The starting design is an antibody Fv modelled against a largely helical face of a phage tail assembly chaperone-like domain-containing protein from Gammaproteobacteria. Every structure and every effect on binding described here comes from computation rather than measurement.

Target sequence: MLLDDVNESQITLRFSDFSEVRKAREPLLKEADDLINMAGDNDVNTDLFRHYRQELRDITSTYNNPEDVVWPQKPSLPQASA

Starting design: VH: QITLKESGPTLVKPTQTLTLTCTFSGFSLSSYDMDASWIRQPPGKALEWLASIFFSGKSVNNPSLKSRLTVTKDTSKNQVVLTMTNMDPVDTATYYCARMLYEYGDPEGFAVWGQGTLVTVSS VL: DIQMTQSPSSLSTSVGDRVTITCRASQGIDDELAWYQQKPGKAPKLLIYAADSLQSGVASRFSGSGSGTDFTFTISSLQPEDVATYFCQQHFQANWTFGQGTKLEIK

Predicted complex (target, then binder):
Amino acid sequence: MLLDDVNESQITLRFSDFSEVRKAREPLLKEADDLINMAGDNDVNTDLFRHYRQELRDITSTYNNPEDVVWPQKPSLPQASA
Amino acid sequence: QITLKESGPTLVKPTQTLTLTCTFSGFSLSSYDMDASWIRQPPGKALEWLASIFFSGKSVNNPSLKSRLTVTKDTSKNQVVLTMTNMDPVDTATYYCARMLYEYGDPEGFAVWGQGTLVTVSS
Amino acid sequence: DIQMTQSPSSLSTSVGDRVTITCRASQGIDDELAWYQQKPGKAPKLLIYAADSLQSGVASRFSGSGSGTDFTFTISSLQPEDVATYFCQQHFQANWTFGQGTKLEIK
Repeated sequence: MLLDDVNESQITLRFSDFSEVRKAREPLLKEADDLINMAGDNDVNTDLFRHYRQELRDITSTYNNPEDVVWPQKPSLPQASA
Repeated sequence: QITLKESGPTLVKPTQTLTLTCTFSGFSLSSYDMDASWIRQPPGKALEWLASIFFSGKSVNNPSLKSRLTVTKDTSKNQVVLTMTNMDPVDTATYYCARMLYEYGDPEGFAVWGQGTLVTVSS
Repeated sequence: DIQMTQSPSSLSTSVGDRVTITCRASQGIDDELAWYQQKPGKAPKLLIYAADSLQSGVASRFSGSGSGTDFTFTISSLQPEDVATYFCQQHFQANWTFGQGTKLEIK
């Protein structure tokens, strides 16, 4: 099961087990760490990005069924988002 | 270095609502530090997870008890509160609050526990 | 829900003996399994997480192994202070389910 966004005709992918959820989460957690470092390097408050990272960490705990997982919305990059 | 302590009634009558409080102690606490789980153990039986509440305020309940359980938190009081409705003698147990350890973004087991409080449900 | 089945339910052995307790999950849980020690009147104490990772401050005679559905907890040389009930618990997904426990006694 994959977390790929391809085009507007793509059917939403659902995970069949939490092993796949954990695998899909790995790059998101790495990206969240990068966002925290970039926010810090630019003197931007990191709380928003740490909040996002923590929601990702909790994703396997906050759902009873892997099929119901909804990923948190990634916060904007400090300068890129402006 | 965070410690937890359960408080509430030790005797409850059938059909009453149980309210238990988990109080956090330690360093200065924020909503980021206040996540907890409620776990119970009937005398001589296995532990049973009841519910968790996370830093975000989101909560998840054991599906078999879902409609009976409410977990809330009050960061101004450093407390997490469990409410369990329609108590029955089979709900007699020691009730614990505990915190799941997270390592590298994944749960690693319940590493911090309160001392527990025995709740007896009896006429 | 993921059912956790422990074996044996009780065990009596001698100081210095090797102790082995098993836990089986009703479905694959990768390595997401914890072991706890609980003494009478006390809260559980986490010993091992992720099947084989020793919690900080826990004696090295405790160990764990396994993945998927079959897991083993070992005490390499039983000490008097190890008299307790031991529980497995999966941390793969909520509902966080526990084994029924193994009561360990010394002869």

Binder residues carry the prefix H: for the heavy chain or L: for the light chain, and target residues carry none. Numbering runs sequentially along each chain.

The light chain covers target Phe18, Ser19 and Arg22. From the third heavy-chain binding loop, CDR-H3, H:Asp106 forms salt bridges with Arg22 and Arg25. CDR-H2 lies along the stretch from His51 to Thr62, joined by H:Tyr32 at His51 and L:Trp96 at Ser61. Each round makes one replacement in the working design, the best sequence up to that point.

## Round 1: L:Asp30

Changing L:aspartate 30 to tyrosine in CDR-L1 makes predicted affinity much lower. The aspartate hydrogen-bonds to Ser19, whereas the variant cannot be placed reliably on the target. A bulky ring is probably a poor substitute for a short hydrogen-bond acceptor here, and the aspartate stays.

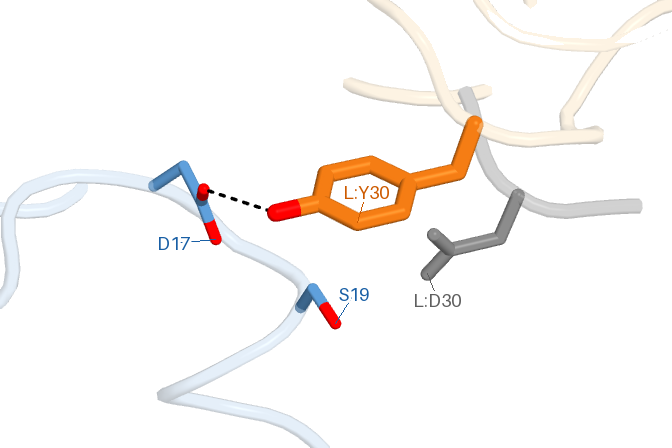
L:Aspartate 30 to tyrosine, with the old side chain in gray, the new one in orange, and target Asp17 and Ser19 in blue. Here and below, any dashes link polar atoms that lie close in one sampled model; the discussion ignores those that don't recur across predictions.

## Round 2: H:Tyr32

The replacement of H:tyrosine 32 to threonine in CDR-H1 leaves the modelled interaction about as strong as before. Tyrosine rests against His51, which the shorter threonine only grazes. The ring contact seems to contribute little, but with no gain the working design keeps tyrosine.

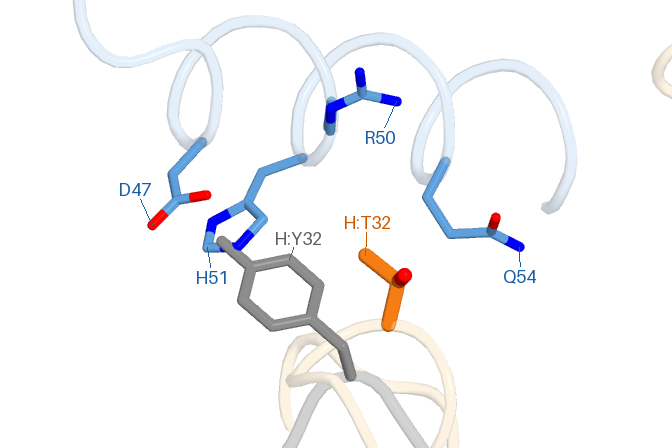
H:Tyrosine 32 to threonine, with target Asp47, Arg50, His51 and Gln54.

## Round 3: L:Glu32

Predicted affinity is essentially unchanged on taking L:glutamate 32 to methionine. This CDR-L1 glutamate both lies against Arg22 and forms a salt bridge with it. Methionine preserves the packing without the charge, and the backbone hydrogen bond from L:His91 to Arg22 disappears. Packing may therefore matter more than charge at this position. Glutamate is retained.

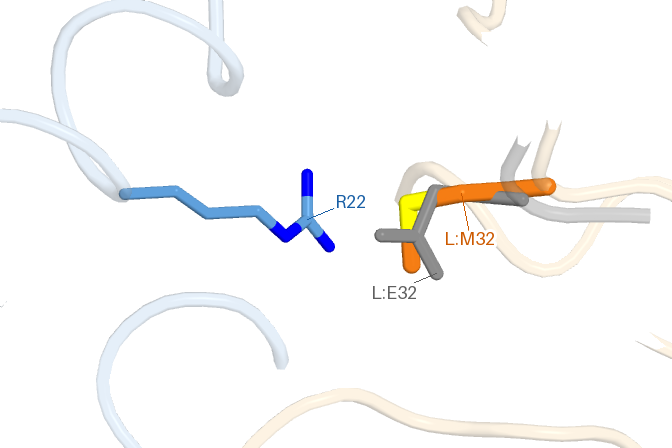
L:Glutamate 32 to methionine, beside target Arg22.

## Round 4: H:Phe54

Changing H:phenylalanine 54 to serine in CDR-H2 gives a comparable predicted binder. The ring spans Asp58, Ser61 and Thr62, while serine meets target Gln54 in a shifted pose. H:Tyr32 gains a hydrogen bond to Asp47, H:Phe55 reaches Arg50, and H:Val60 reaches Ser61. In exchange, H:Lys58 leaves Thr62, and the backbone hydrogen bonds from H:Gly105 to Arg25 and L:His91 to Arg22 are lost. Gains and losses appear to cancel, and serine is not adopted.

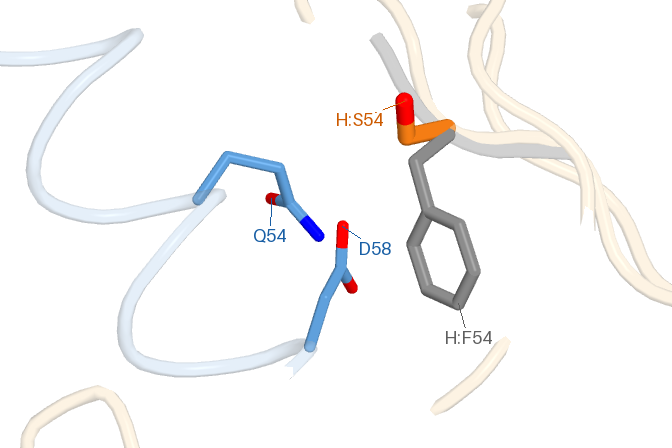
H:Phenylalanine 54 to serine near target Gln54 and Asp58, with the old binder laid onto the new pose.

## Round 5: L:Ala94

The change of L:alanine 94 to glycine in CDR-L3 is predicted to destabilize the complex severely. Alanine makes only glancing contact with Thr60, Ser61, Tyr63 and Asn64, yet without its methyl group no dependable binding pose emerges. Such light contacts hardly explain the loss, though glycine may also make the loop too flexible. Alanine remains.

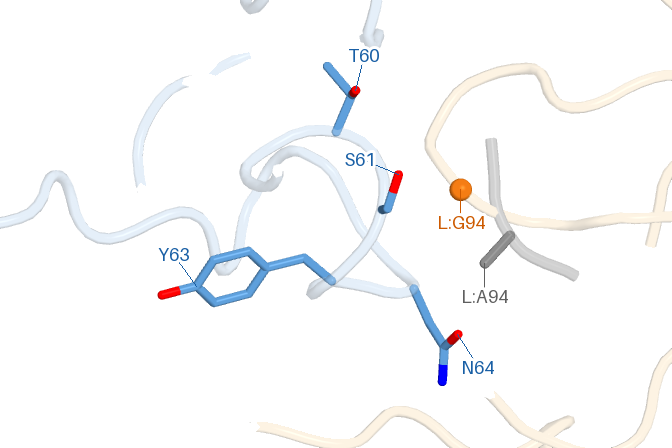
L:Alanine 94 to glycine, laid onto the earlier pose, with target Thr60, Ser61, Tyr63 and Asn64.

## Round 6: H:Lys58

The modelled interaction gets weaker on changing H:lysine 58 to methionine in CDR-H2. Both side chains lie against Thr62, so the contacts do not account for the difference. Methionine has a similar reach but no charged amino group, which suggests that lysine contributes through electrostatics or solvation. The replacement is dropped.

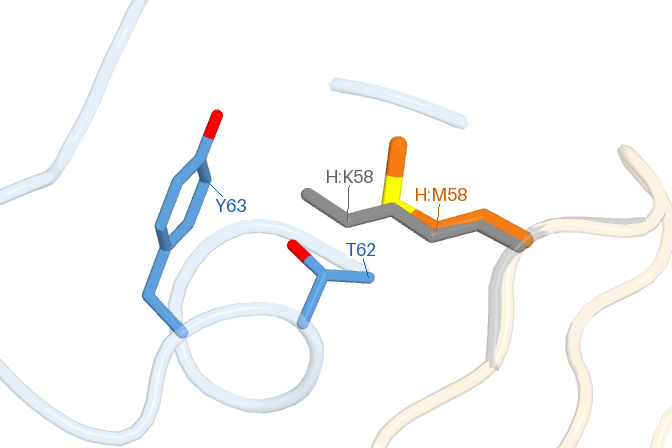
H:Lysine 58 to methionine, with target Thr62 and Tyr63.

## Round 7: L:Phe92

Taking L:phenylalanine 92 to arginine in CDR-L3 produces a far poorer predicted binder. Phenylalanine sits against Phe18 and Ser19 while its backbone hydrogen-bonds to Arg22. The variant's position on the target is uncertain. Arginine plausibly gives up aromatic packing and brings a positive charge close to Arg22, and phenylalanine is kept.

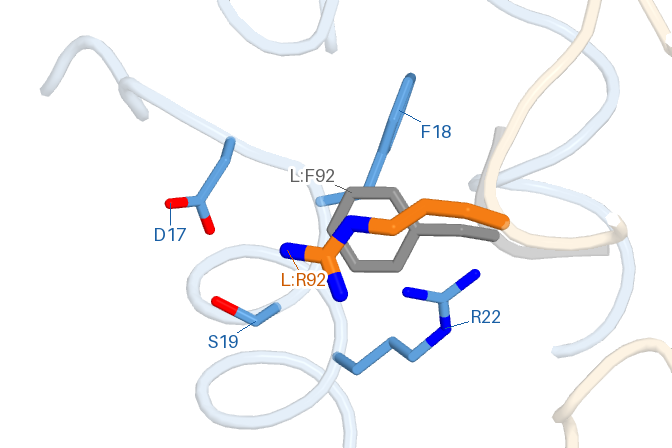
L:Phenylalanine 92 to arginine, with target Asp17, Phe18, Ser19 and Arg22.

## Round 8: H:Lys58

With the change of H:lysine 58 to asparagine, predicted affinity is lower. Asparagine loses the Thr62 contact and only brushes Glu55. As the binder shifts, H:Tyr32 hydrogen-bonds to Asp47, and L:Ala94 gains contact with Ser61 and a backbone-to-backbone hydrogen bond with Thr60, while H:Gly105 loses its bond to Arg25. The new contacts evidently do not compensate. Lysine stays, perhaps favored over both alternatives because it combines length with charge.

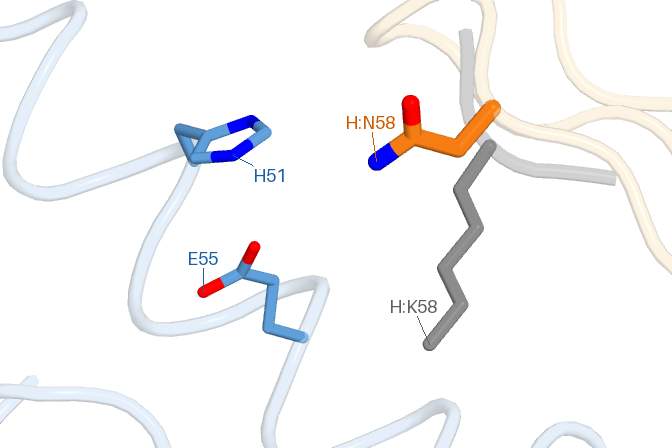
H:Lysine 58 to asparagine near target His51 and Glu55, with the old binder laid onto the new pose.

## Round 9: H:Asp106

Lengthening H:aspartate 106 to glutamate is predicted to destabilize the complex. Aspartate lies against Arg22 and pairs with both Arg22 and Arg25, but the variant has no well-defined binding mode. Since the charge is conserved, the likely cause is geometry: an extra methylene could carry the carboxylate away from the spot where it serves both arginines. Aspartate is retained.

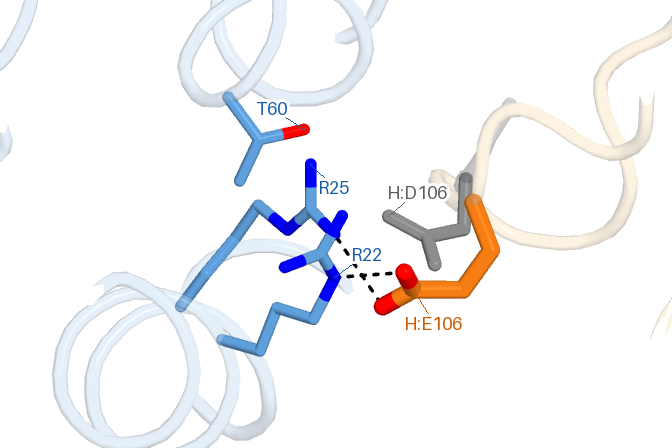
H:Aspartate 106 to glutamate, with target Arg22, Arg25 and Thr60.

## Round 10: L:Asp30

Changing L:aspartate 30 to histidine makes the modelled interaction much weaker. Histidine can form hydrogen bonds, but the variant cannot be positioned well enough to tell whether the one to Ser19 survives. Together with the tyrosine result, this suggests a need for small size, negative charge or both. The working design is unchanged.

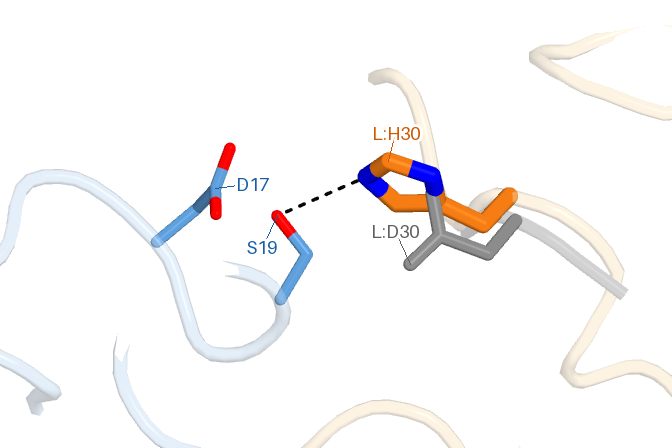
L:Aspartate 30 to histidine, with target Asp17 and Ser19.

## Round 11: L:Ala94

The replacement of L:alanine 94 to isoleucine yields a better predicted binder. Where alanine only skims the surface, isoleucine settles against Ser61, although H:Gly105 loses its backbone hydrogen bond to Arg25. The larger, branched side chain probably fills space that alanine leaves open, and it may also restrain the loop. L:Ile94 enters the working design.

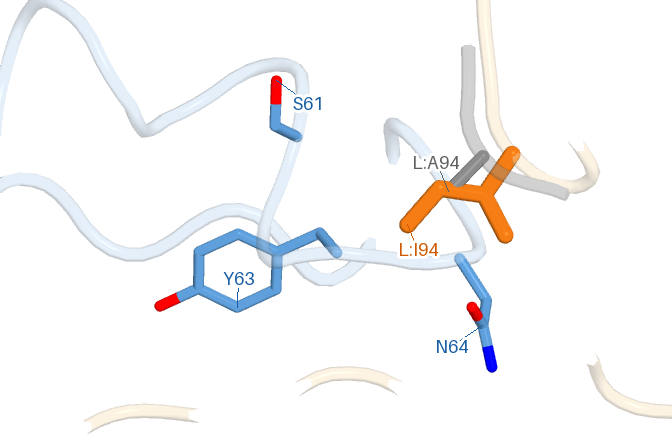
L:Alanine 94 to isoleucine, with target Ser61, Tyr63 and Asn64.

## Round 12: H:Asp106

Predicted affinity is far lower after changing H:aspartate 106 to glutamine. A neutral amide cannot reproduce the salt bridges to Arg22 and Arg25, and no trustworthy pose is found. Glutamine adds the same length as glutamate and also removes the charge, so both properties appear to matter. Aspartate again stays.

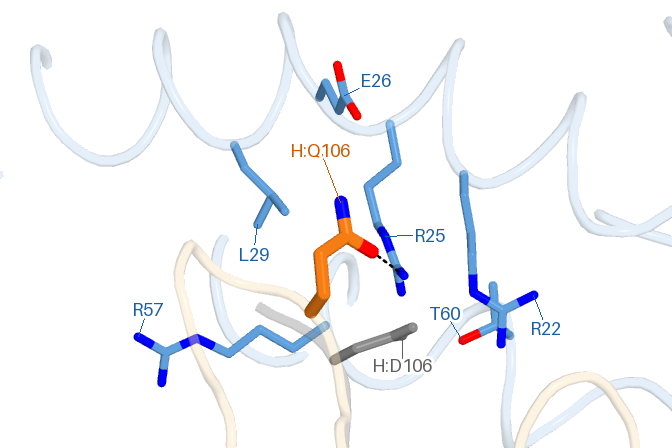
H:Aspartate 106 to glutamine, with target residues including Arg22, Arg25, Arg57 and Thr60.

## Round 13: L:Phe92

The modelled interaction weakens sharply on taking L:phenylalanine 92 to valine. The variant's contacts cannot be assigned with confidence, but valine is probably too short to cover Phe18 and Ser19 as the ring does. With arginine also disfavored, the position seems to call for a broad aromatic surface, and it keeps phenylalanine.

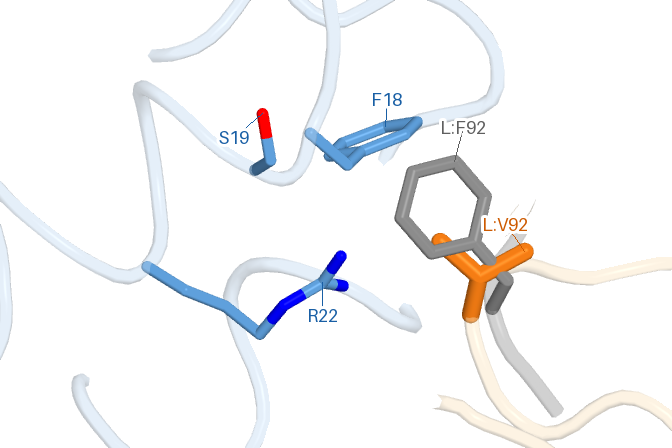
L:Phenylalanine 92 to valine, with target Phe18, Ser19 and Arg22.

## Round 14: H:Phe54

Changing H:phenylalanine 54 to glutamine is predicted neither to stabilize nor to destabilize the complex appreciably. Glutamine still lies against Asp58 and exchanges the ring's packing at Ser61 and Thr62 for hydrogen bonds, while H:Val60 gains contact with Ser61. This hydroxyl-rich patch apparently accepts polar and nonpolar partners about equally. Phenylalanine remains.

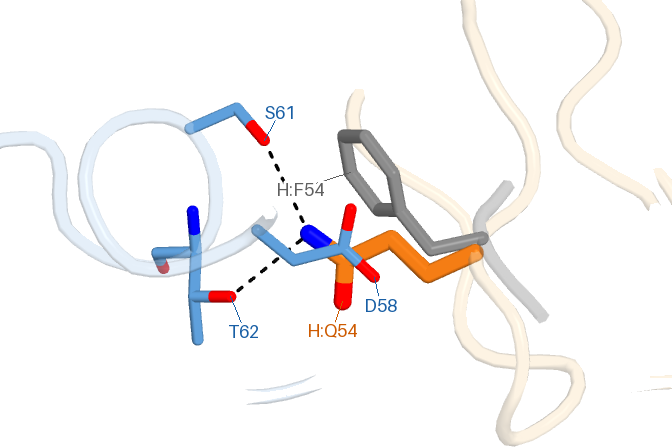
H:Phenylalanine 54 to glutamine, with target Asp58, Ser61 and Thr62.

## Round 15: L:Ile94

Taking L:isoleucine 94 to serine gives a much poorer predicted binder. Serine trades the packing against Ser61 for a hydrogen bond to Asn64. Elsewhere, H:Phe55 reaches Glu55 and H:Gly105 regains its bond to Arg25, but L:Phe92 loses contact with Ser19. Hydrogen bonds must compete with water, and here they seem worth less than nonpolar bulk, a reading that also fits glycine and alanine. Isoleucine is kept.

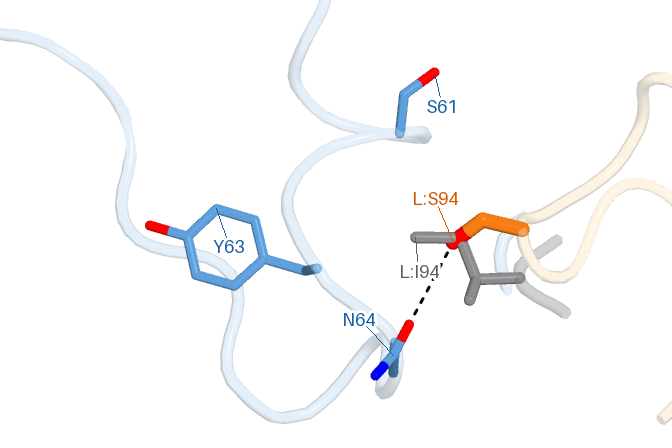
L:Isoleucine 94 to serine, with target Ser61, Tyr63 and Asn64.

## Round 16: H:Gly105

The change of H:glycine 105 to asparagine in CDR-H3 is predicted to stabilize the complex. In the working design, glycine has only marginal contact with Arg25, Leu29 and Arg57. Asparagine supplies a side chain that rests against Leu29, which presumably outweighs the loss of contact between H:Phe55 and target Gln54. H:Asn105 is carried forward.

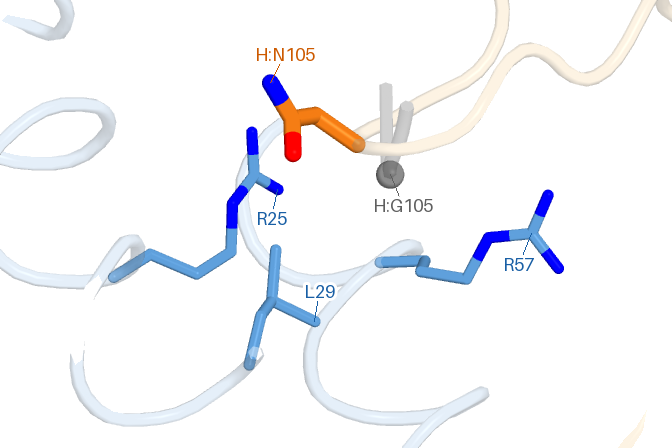
H:Glycine 105 to asparagine, with target Arg25, Leu29 and Arg57.

## Round 17: H:Asn105

Changing H:asparagine 105 to aspartate leaves predicted affinity about level. Aspartate maintains the Leu29 contact and adds a backbone hydrogen bond to Arg25, while H:Tyr102 gains packing against Asp58. The two side chains are similar in shape, so reaching Leu29 appears to count for more than charge. The working design keeps asparagine.

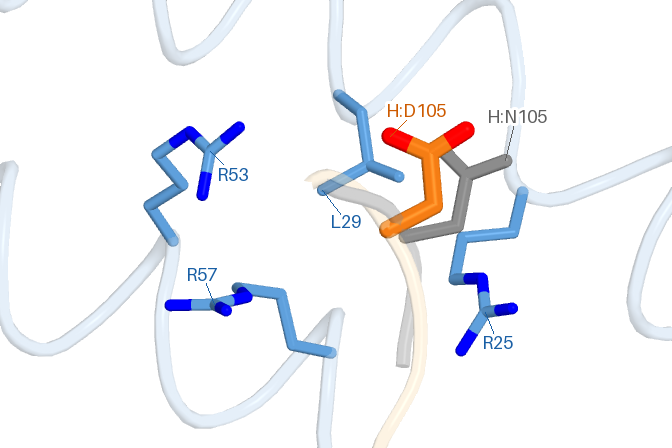
H:Asparagine 105 to aspartate, with target Arg25, Leu29, Arg53 and Arg57.

## The final design

The best design overall carries two replacements, L:alanine 94 to isoleucine and H:glycine 105 to asparagine.

Final design: VH: QITLKESGPTLVKPTQTLTLTCTFSGFSLSSYDMDASWIRQPPGKALEWLASIFFSGKSVNNPSLKSRLTVTKDTSKNQVVLTMTNMDPVDTATYYCARMLYEYNDPEGFAVWGQGTLVTVSS VL: DIQMTQSPSSLSTSVGDRVTITCRASQGIDDELAWYQQKPGKAPKLLIYAADSLQSGVASRFSGSGSGTDFTFTISSLQPEDVATYFCQQHFQINWTFGQGTKLEIK

It is a far better predicted binder than the starting design, although its interface is modelled with only moderate confidence. In this model H:Asn105 rests against Leu29, and L:Ile94 lies against Asn64 rather than Ser61, so its exact partner is uncertain. CDR-H3 also engages Arg57 through H:Tyr102 and the backbone of H:Tyr104, with further hydrogen bonds from H:Tyr102 to Asp58 and from H:Asp106 to Thr60.

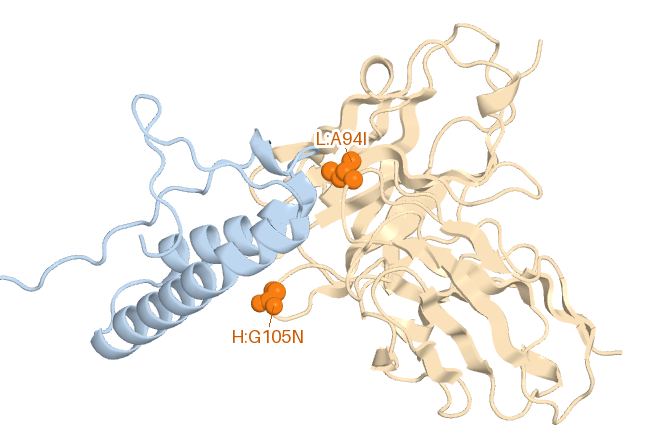
The final complex, with the target in pale blue, the binder in pale orange, and the changed side chains L:Ile94 and H:Asn105 as orange spheres.

## What the target wants

The predictions favor a binder anchored around target Phe18, Ser19, Arg22 and Arg25. That means a short carboxylate at H:106 to bridge the two arginines, an aromatic ring at L:92 to cover Phe18 and Ser19, and an aspartate at L:30 to hydrogen-bond with Ser19. Around this core they favor a branched nonpolar side chain at L:94, asparagine or aspartate at H:105 to reach Leu29, and lysine at H:58 beside Thr62. Positions H:32, H:54 and L:32 tolerate the replacements tried without benefiting from them.

The changes to avoid, by the same predictions, are lengthening or neutralizing H:Asp106, putting a ring at L:30, removing the ring at L:92, placing glycine or serine at L:94, and exchanging H:Lys58 for a neutral residue. Extra hydrogen bonds alone are a poor guide on this surface. The modelled gains come from leaving the anchors intact and enlarging small residues that scarcely reach the target.